A binder to this site on an RNA methyltransferase from Actinomycetota faces a mixed chemical problem. Methionines and aromatic rings form a greasy patch, bordered by lysines and arginines whose charges need either water or a polar partner.

Target sequence: MAYDEDLANRIRELLGSEPGVDEKRMFGGLAFLIYGNMSVAVSGQGGLLVRVRREDTDKLIERAHVSPMVMAGRETRGWLRVEAAGVRTKRQLHSWVNRGVGYARSLPPK

Starting nanobody (VHH): EVQLVESGGGVVQPGGSLRLSCAASGFTFDEYAMSWVRQAPGKGPEWVSSIDPDGDLILYADSVKGRFTISRDNSKNTLYLQMNSLRPEDTALYYCARDIYRGGSFRIDYSSQGTLVTVSS

Residues are numbered sequentially along each chain, not by an antibody scheme. All structures and binding effects here were computed rather than measured, so each is a prediction. Every step was built on and compared with the reference, the best design up to that point.

## Step 1: S50Y+Y101I

Binder S50 lay against target M71, and binder Y101 against target F27, L49 and M69. Mutating both gave a large predicted loss, and the model could not place the variant reliably. Crowding at 50 or loss of the ring at 101 could have been responsible.

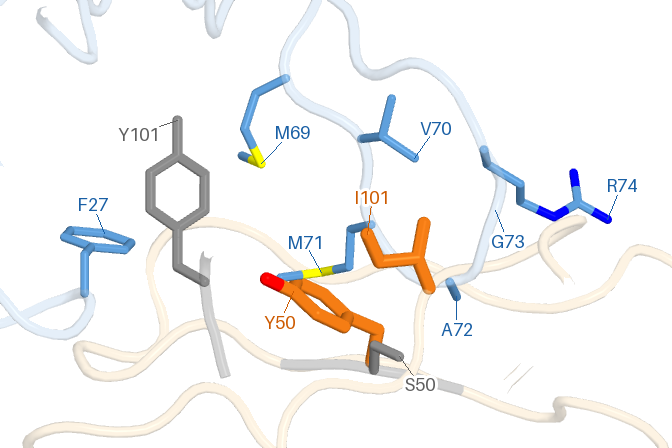
S50Y+Y101I laid onto the earlier pose, with old side chains in gray, new ones in orange and target residues, including F27, M69 and M71, in blue. Each close-up shows one of several predicted models, with close polar atoms joined by dashes; the text goes by what most predictions agree on, which may be fewer bonds.

## Step 2: L57I+R107Y

Binder L57 touched target M71, T76 and W79, while binder R107 had no steady partner. The double mutant was much less likely to bind, by the model, and its placement was uncertain. Isoleucine branches nearer the backbone and may have fitted poorly, but neither mutation was tested alone.

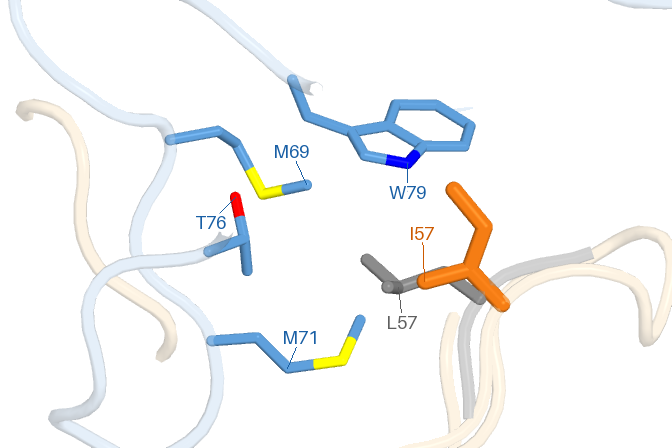
L57I overlaid on the earlier pose, near target M71, T76 and W79.

## Step 3: D54N+R102L

Binder D54 formed a salt bridge with target K24 and touched M26; binder R102 rested on target Q45. The pair brought a predicted gain and became the reference.

N54 kept the contact with target M26, added L33, and hydrogen-bonded to the G36 backbone and, through its own backbone, to K110. L102 only grazed target Q45. Nearby, binder D56 gained contacts with target M38 and W79. A neutral amide, able to donate hydrogen bonds, may have suited position 54, although this step could not divide the credit.

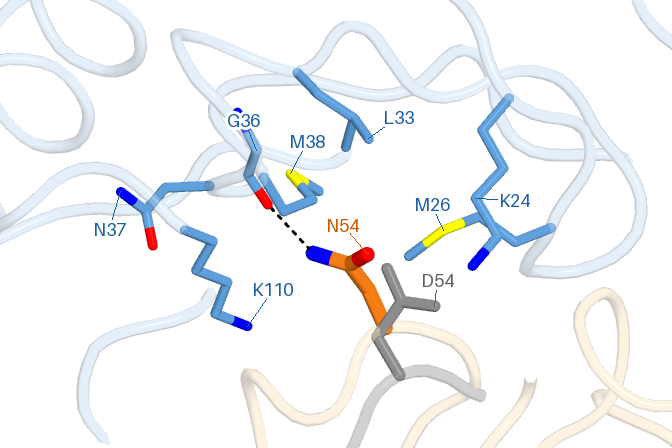
D54N among target K24, M26, L33, G36 and K110.

## Step 4: P53D+Y101D

Binder P53 sat against target M26 and F27, and binder Y101 covered target F27, L49 and M69. Aspartate at both positions was predicted to destabilize the complex severely. No dependable pose emerged, plausibly because two charges now faced nonpolar surface.

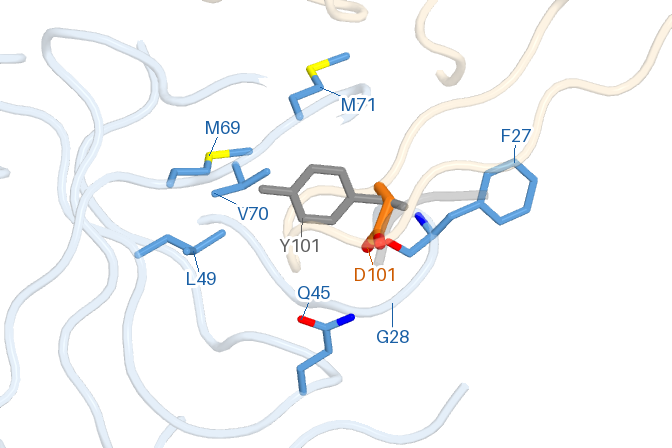
Y101D with target F27, L49 and M69.

## Step 5: S50D+N54D

Binder S50 contacted target M71, while binder N54 engaged target M26, L33, G36 and K110. Making both acidic was expected to hurt badly. The model found no convincing arrangement, and the cost of taking either carboxylate out of water could have contributed.

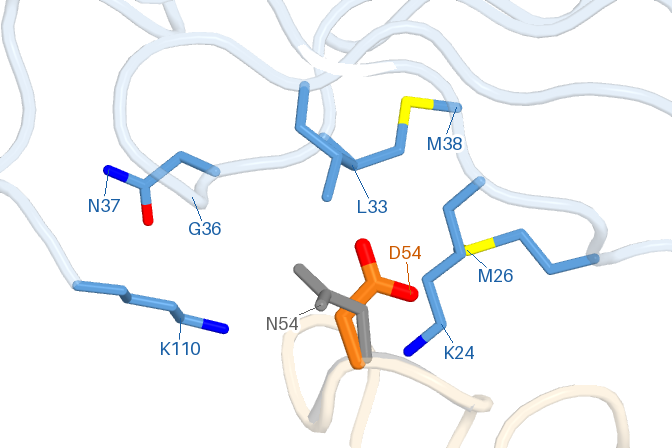
N54D superimposed on the earlier pose, beside target M26, L33, G36 and K110.

## Step 6: P53D

Besides touching target M26 and F27, binder P53 made a backbone hydrogen bond to target K24. Its mutation alone produced a predicted loss. D53 still touched target M26, but hydrogen-bonded to the F27 backbone instead of packing against that residue. Proline's rigid, nonpolar ring probably matched this surface better.

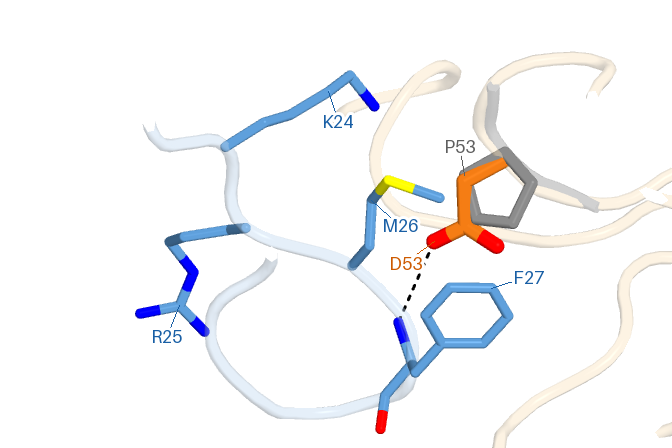
P53D next to target K24, M26 and F27.

## Step 7: N54D

This mutation restored the starting aspartate where binder N54 had bonded to target G36 and K110. By the model, the variant was far less likely to bind, and it had no reliable pose. Aspartate's side chain cannot donate a hydrogen bond to a backbone carbonyl, which may explain the preference. The starting design had accommodated D54 alongside R102, however, so the severity may have depended on context.

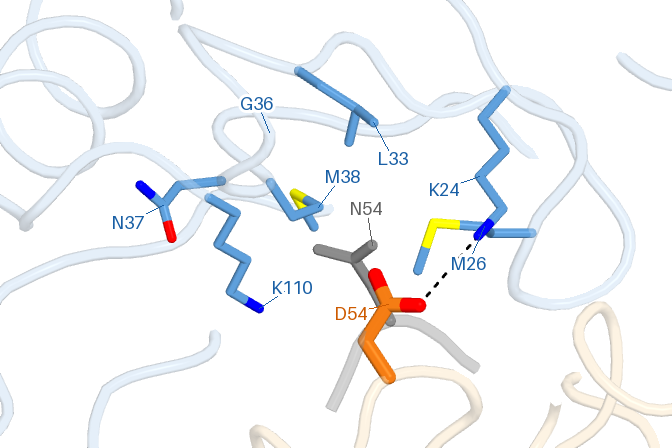
N54D with target K24, M26, G36 and K110.

## Step 8: D56H

Binder D56 formed salt bridges with target R51 and K110, bonded to the M38 backbone and touched W79. Histidine here caused a large predicted loss. The variant could not be placed with confidence; a bulkier, mostly neutral ring presumably could not satisfy two positive partners.

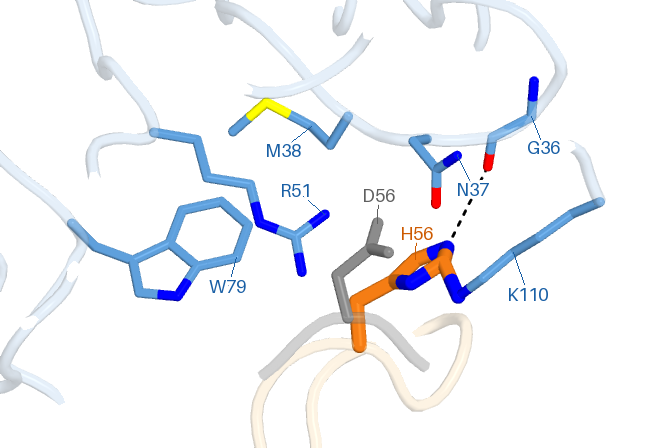
D56H among target M38, R51, W79 and K110.

## Step 9: D56G

Glycine removed the same binder side chain, with its links to target R51, K110 and M38. This too was expected to hurt greatly, and again no clear pose resulted. Since glycine adds no bulk, the missing carboxylate was the likeliest cause common to both mutations.

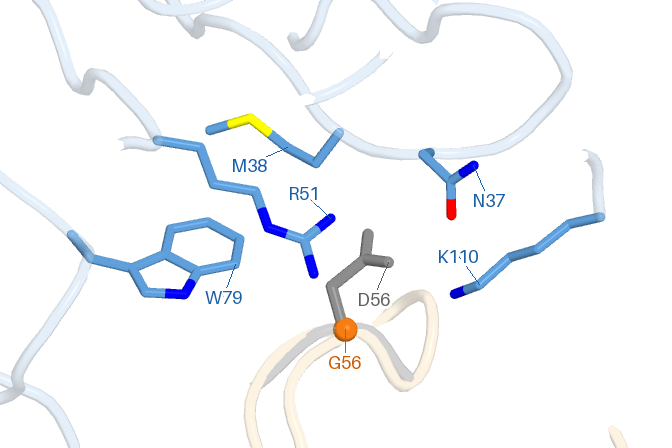
D56G laid onto the earlier pose, near target M38, R51, W79 and K110.

## Step 10: S105K

In the reference, binder S105 made no lasting contact with the target. Lysine was predicted to stabilize the complex, and S105K was carried forward. K105 lay against target V70 with no salt bridge, suggesting that the hydrocarbon part of its long side chain supplied the benefit.

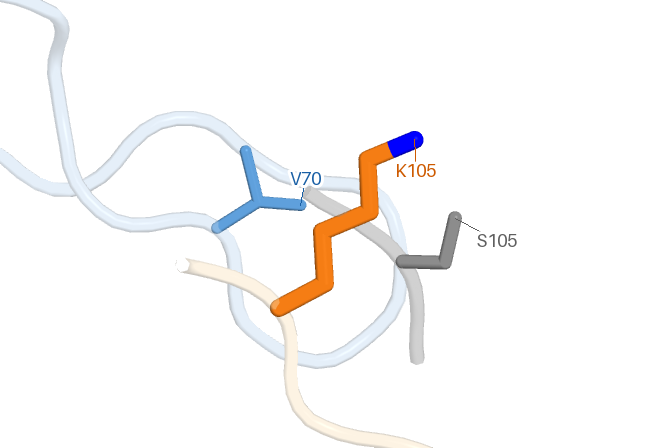
S105K beside target V70, with the old binder laid onto the new pose.

## Step 11: L59K

Binder L59 leaned on target M71. With lysine there, the design was less likely to bind, by the model. K59 retained that contact and added hydrogen bonds to target T76 and the E75 backbone, so the contacts alone did not explain the loss. The new bonds may not have repaid the cost of partly burying a charge.

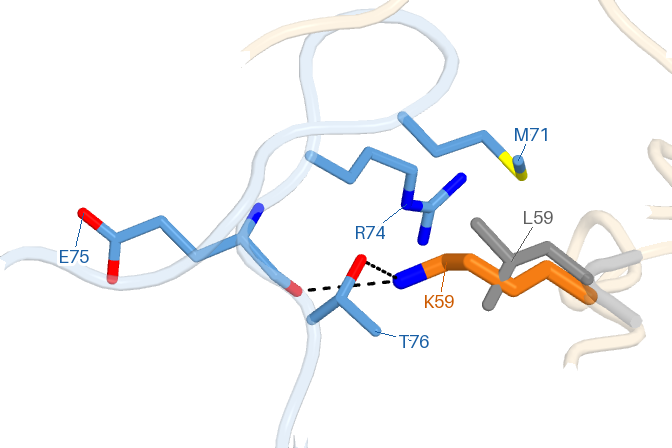
L59K with target M71, E75 and T76.

## Step 12: D30W+D52Y

Binder D30 touched target K24, and binder D52 touched target F27. Two aromatic replacements gave a large predicted loss. W30 stayed on target K24, while Y52 reached target F27, M69, M71 and W79, and binder L57 lost its contact with M71. The rings may have been too bulky, or the acid near K24 may have mattered; the contacts did not settle which.

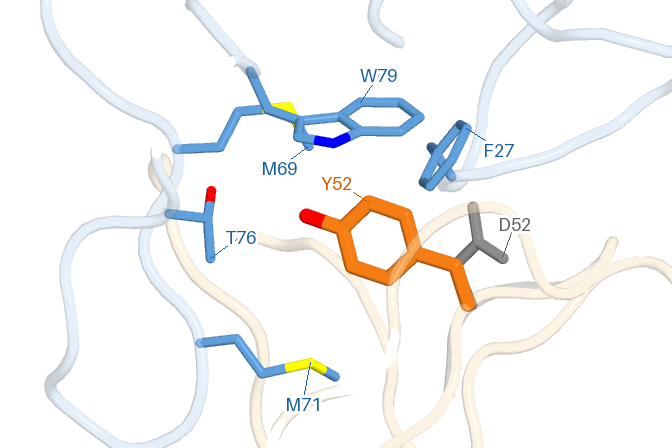
D52Y among target F27, M69, M71 and W79.

## Step 13: F106R

Binder F106 nestled against target F27, M69 and M71 and shared a backbone hydrogen bond with V70. Arginine was predicted to destabilize the complex. R106 traded these interactions for contact and a hydrogen bond with target A72, and binder Y101 lost target F27 and M69. The phenyl ring seemed both to cover the greasy patch and to support the nearby tyrosine.

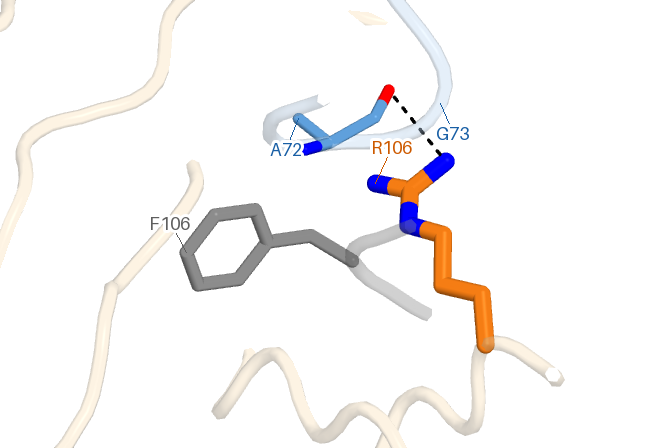
F106R near target A72 and G73, with the old binder overlaid on the new pose.

## Step 14: S50M

The small binder residue S50 abutted target M71. Methionine in its place was expected to hurt substantially. M50 still touched M71, which gained a contact with binder W47 and lost one with binder L57. Limited room was a plausible reason, consistent with the paired mutations that had put tyrosine or aspartate here.

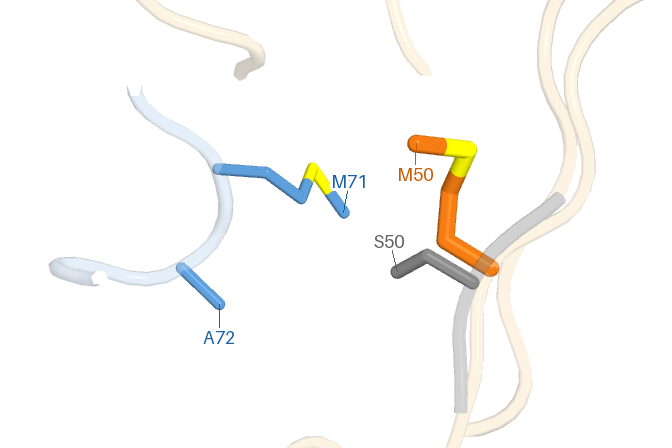
S50M beside target M71 and A72.

## Step 15: D52L

Binder D52 held a carboxylate next to the ring of target F27. Leucine made the design more likely to bind, by the model, and this variant became the reference.

L52 touched target F27, M71 and W79, and binder E31 regained a backbone hydrogen bond with F27. A moderately sized nonpolar group probably suited this spot better than a charge. Binder L57 again lost target M71, so that change alone was unlikely to explain steps 12 and 14.

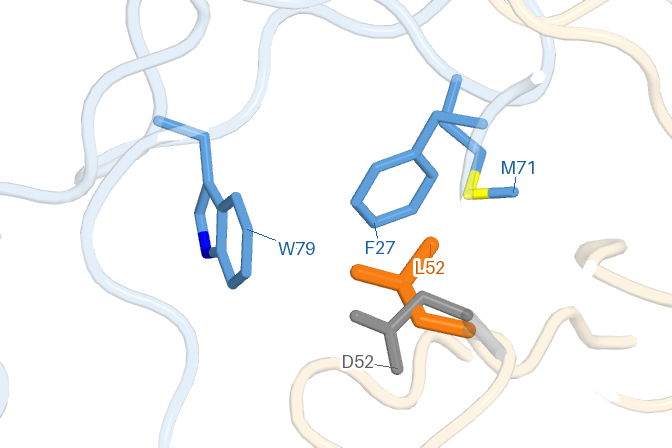
D52L with target F27, M71 and W79.

## Step 16: L102R

Binder L102 only brushed target Q45. Returning it to arginine left predicted binding about the same, and the reference kept leucine. R102 made fuller contact with Q45, while binder N54 lost its bond to target G36, so small effects may have cancelled. Together with step 7, this pointed to D54N as the source of the predicted gain in step 3.

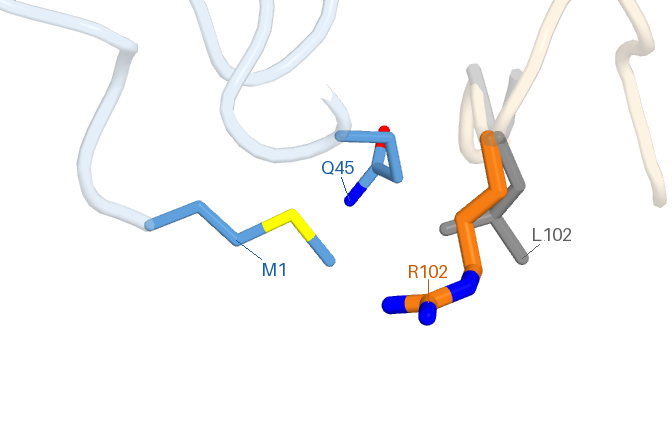
L102R near target M1 and Q45.

## Step 17: G104P

Binder G104 was hydrogen-bonded to target V70, backbone to backbone. Proline was predicted to destabilize the complex strongly. The bond disappeared, P104 merely skimmed target V70 and G73, and binder Y101 lost target F27. Proline has no amide hydrogen and restricts backbone angles, either of which could have disrupted this loop's fit.

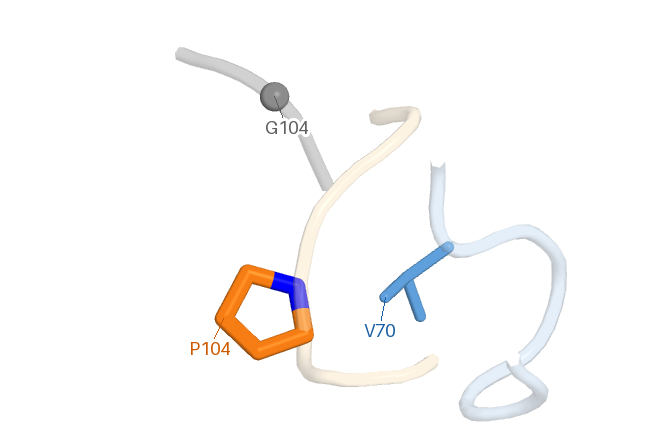
G104P beside target V70, with the old binder superimposed on the new pose.

## Step 18: G55Y+Y101F

Binder G55 scarcely reached target K110, while binder Y101 contacted target F27, S43, L49 and M69. The result was a predicted loss. Y55 found no new partner, F101 kept all but S43, and binder D56 lost a backbone hydrogen bond to target R51. Either the missing hydroxyl at 101 or reduced flexibility at 55 could have been the cause.

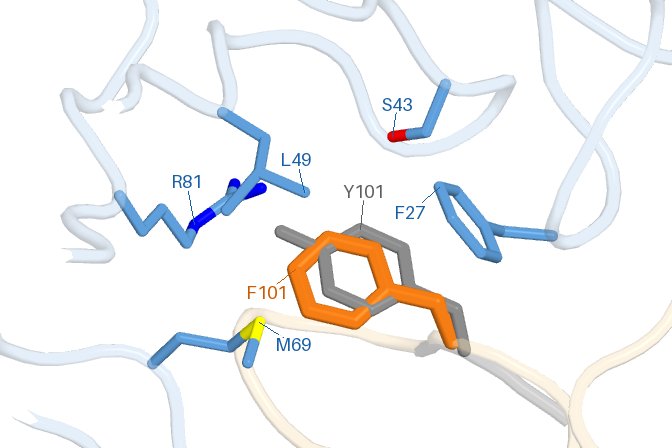
Y101F among target F27, S43, L49, M69 and R81.

## The final design

The best design was the reference from step 15, carrying D52L+D54N+R102L+S105K. By the model it was far more likely to bind than the start, and its interface was predicted with confidence.

Final sequence: EVQLVESGGGVVQPGGSLRLSCAASGFTFDEYAMSWVRQAPGKGPEWVSSILPNGDLILYADSVKGRFTISRDNSKNTLYLQMNSLRPEDTALYYCARDIYLGGKFRIDYSSQGTLVTVSS

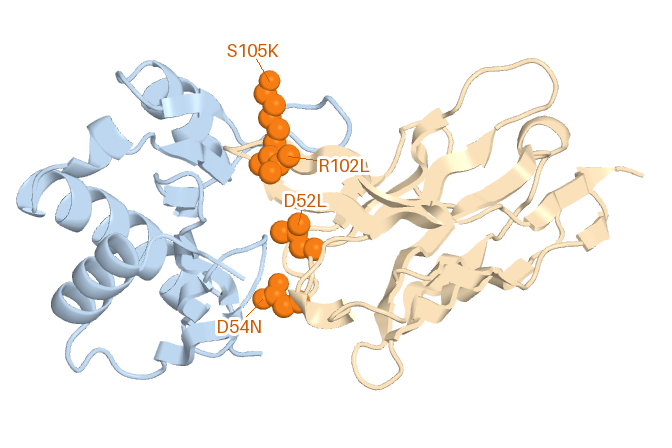
The whole final complex, with the target in pale blue, the binder in pale orange and side chains that differ from the start as orange spheres.

## What this target wants

Over the target's greasy patch of M26, F27, M69, M71 and W79, the predictions favored uncharged binder side chains: leucine at 52 and 59, proline at 53 and phenylalanine at 106. Tyrosine at 101 and leucine at 57 belonged to this surface too, though they were mutated only in pairs.

At the polar border, the model preferred asparagine at binder position 54 and aspartate at 56, the latter paired with target R51 and K110. Beside target V70, it favored binder G104 for its backbone hydrogen bond and K105 for its side-chain contact. Position 102 accepted leucine or arginine.

The predictions argued against charges facing the greasy patch, larger side chains in place of binder S50, proline at 104 and removal of the carboxylate at 56. Added contacts were no guarantee of a predicted gain, so a side chain's size and polarity appeared to matter more than how much it touched.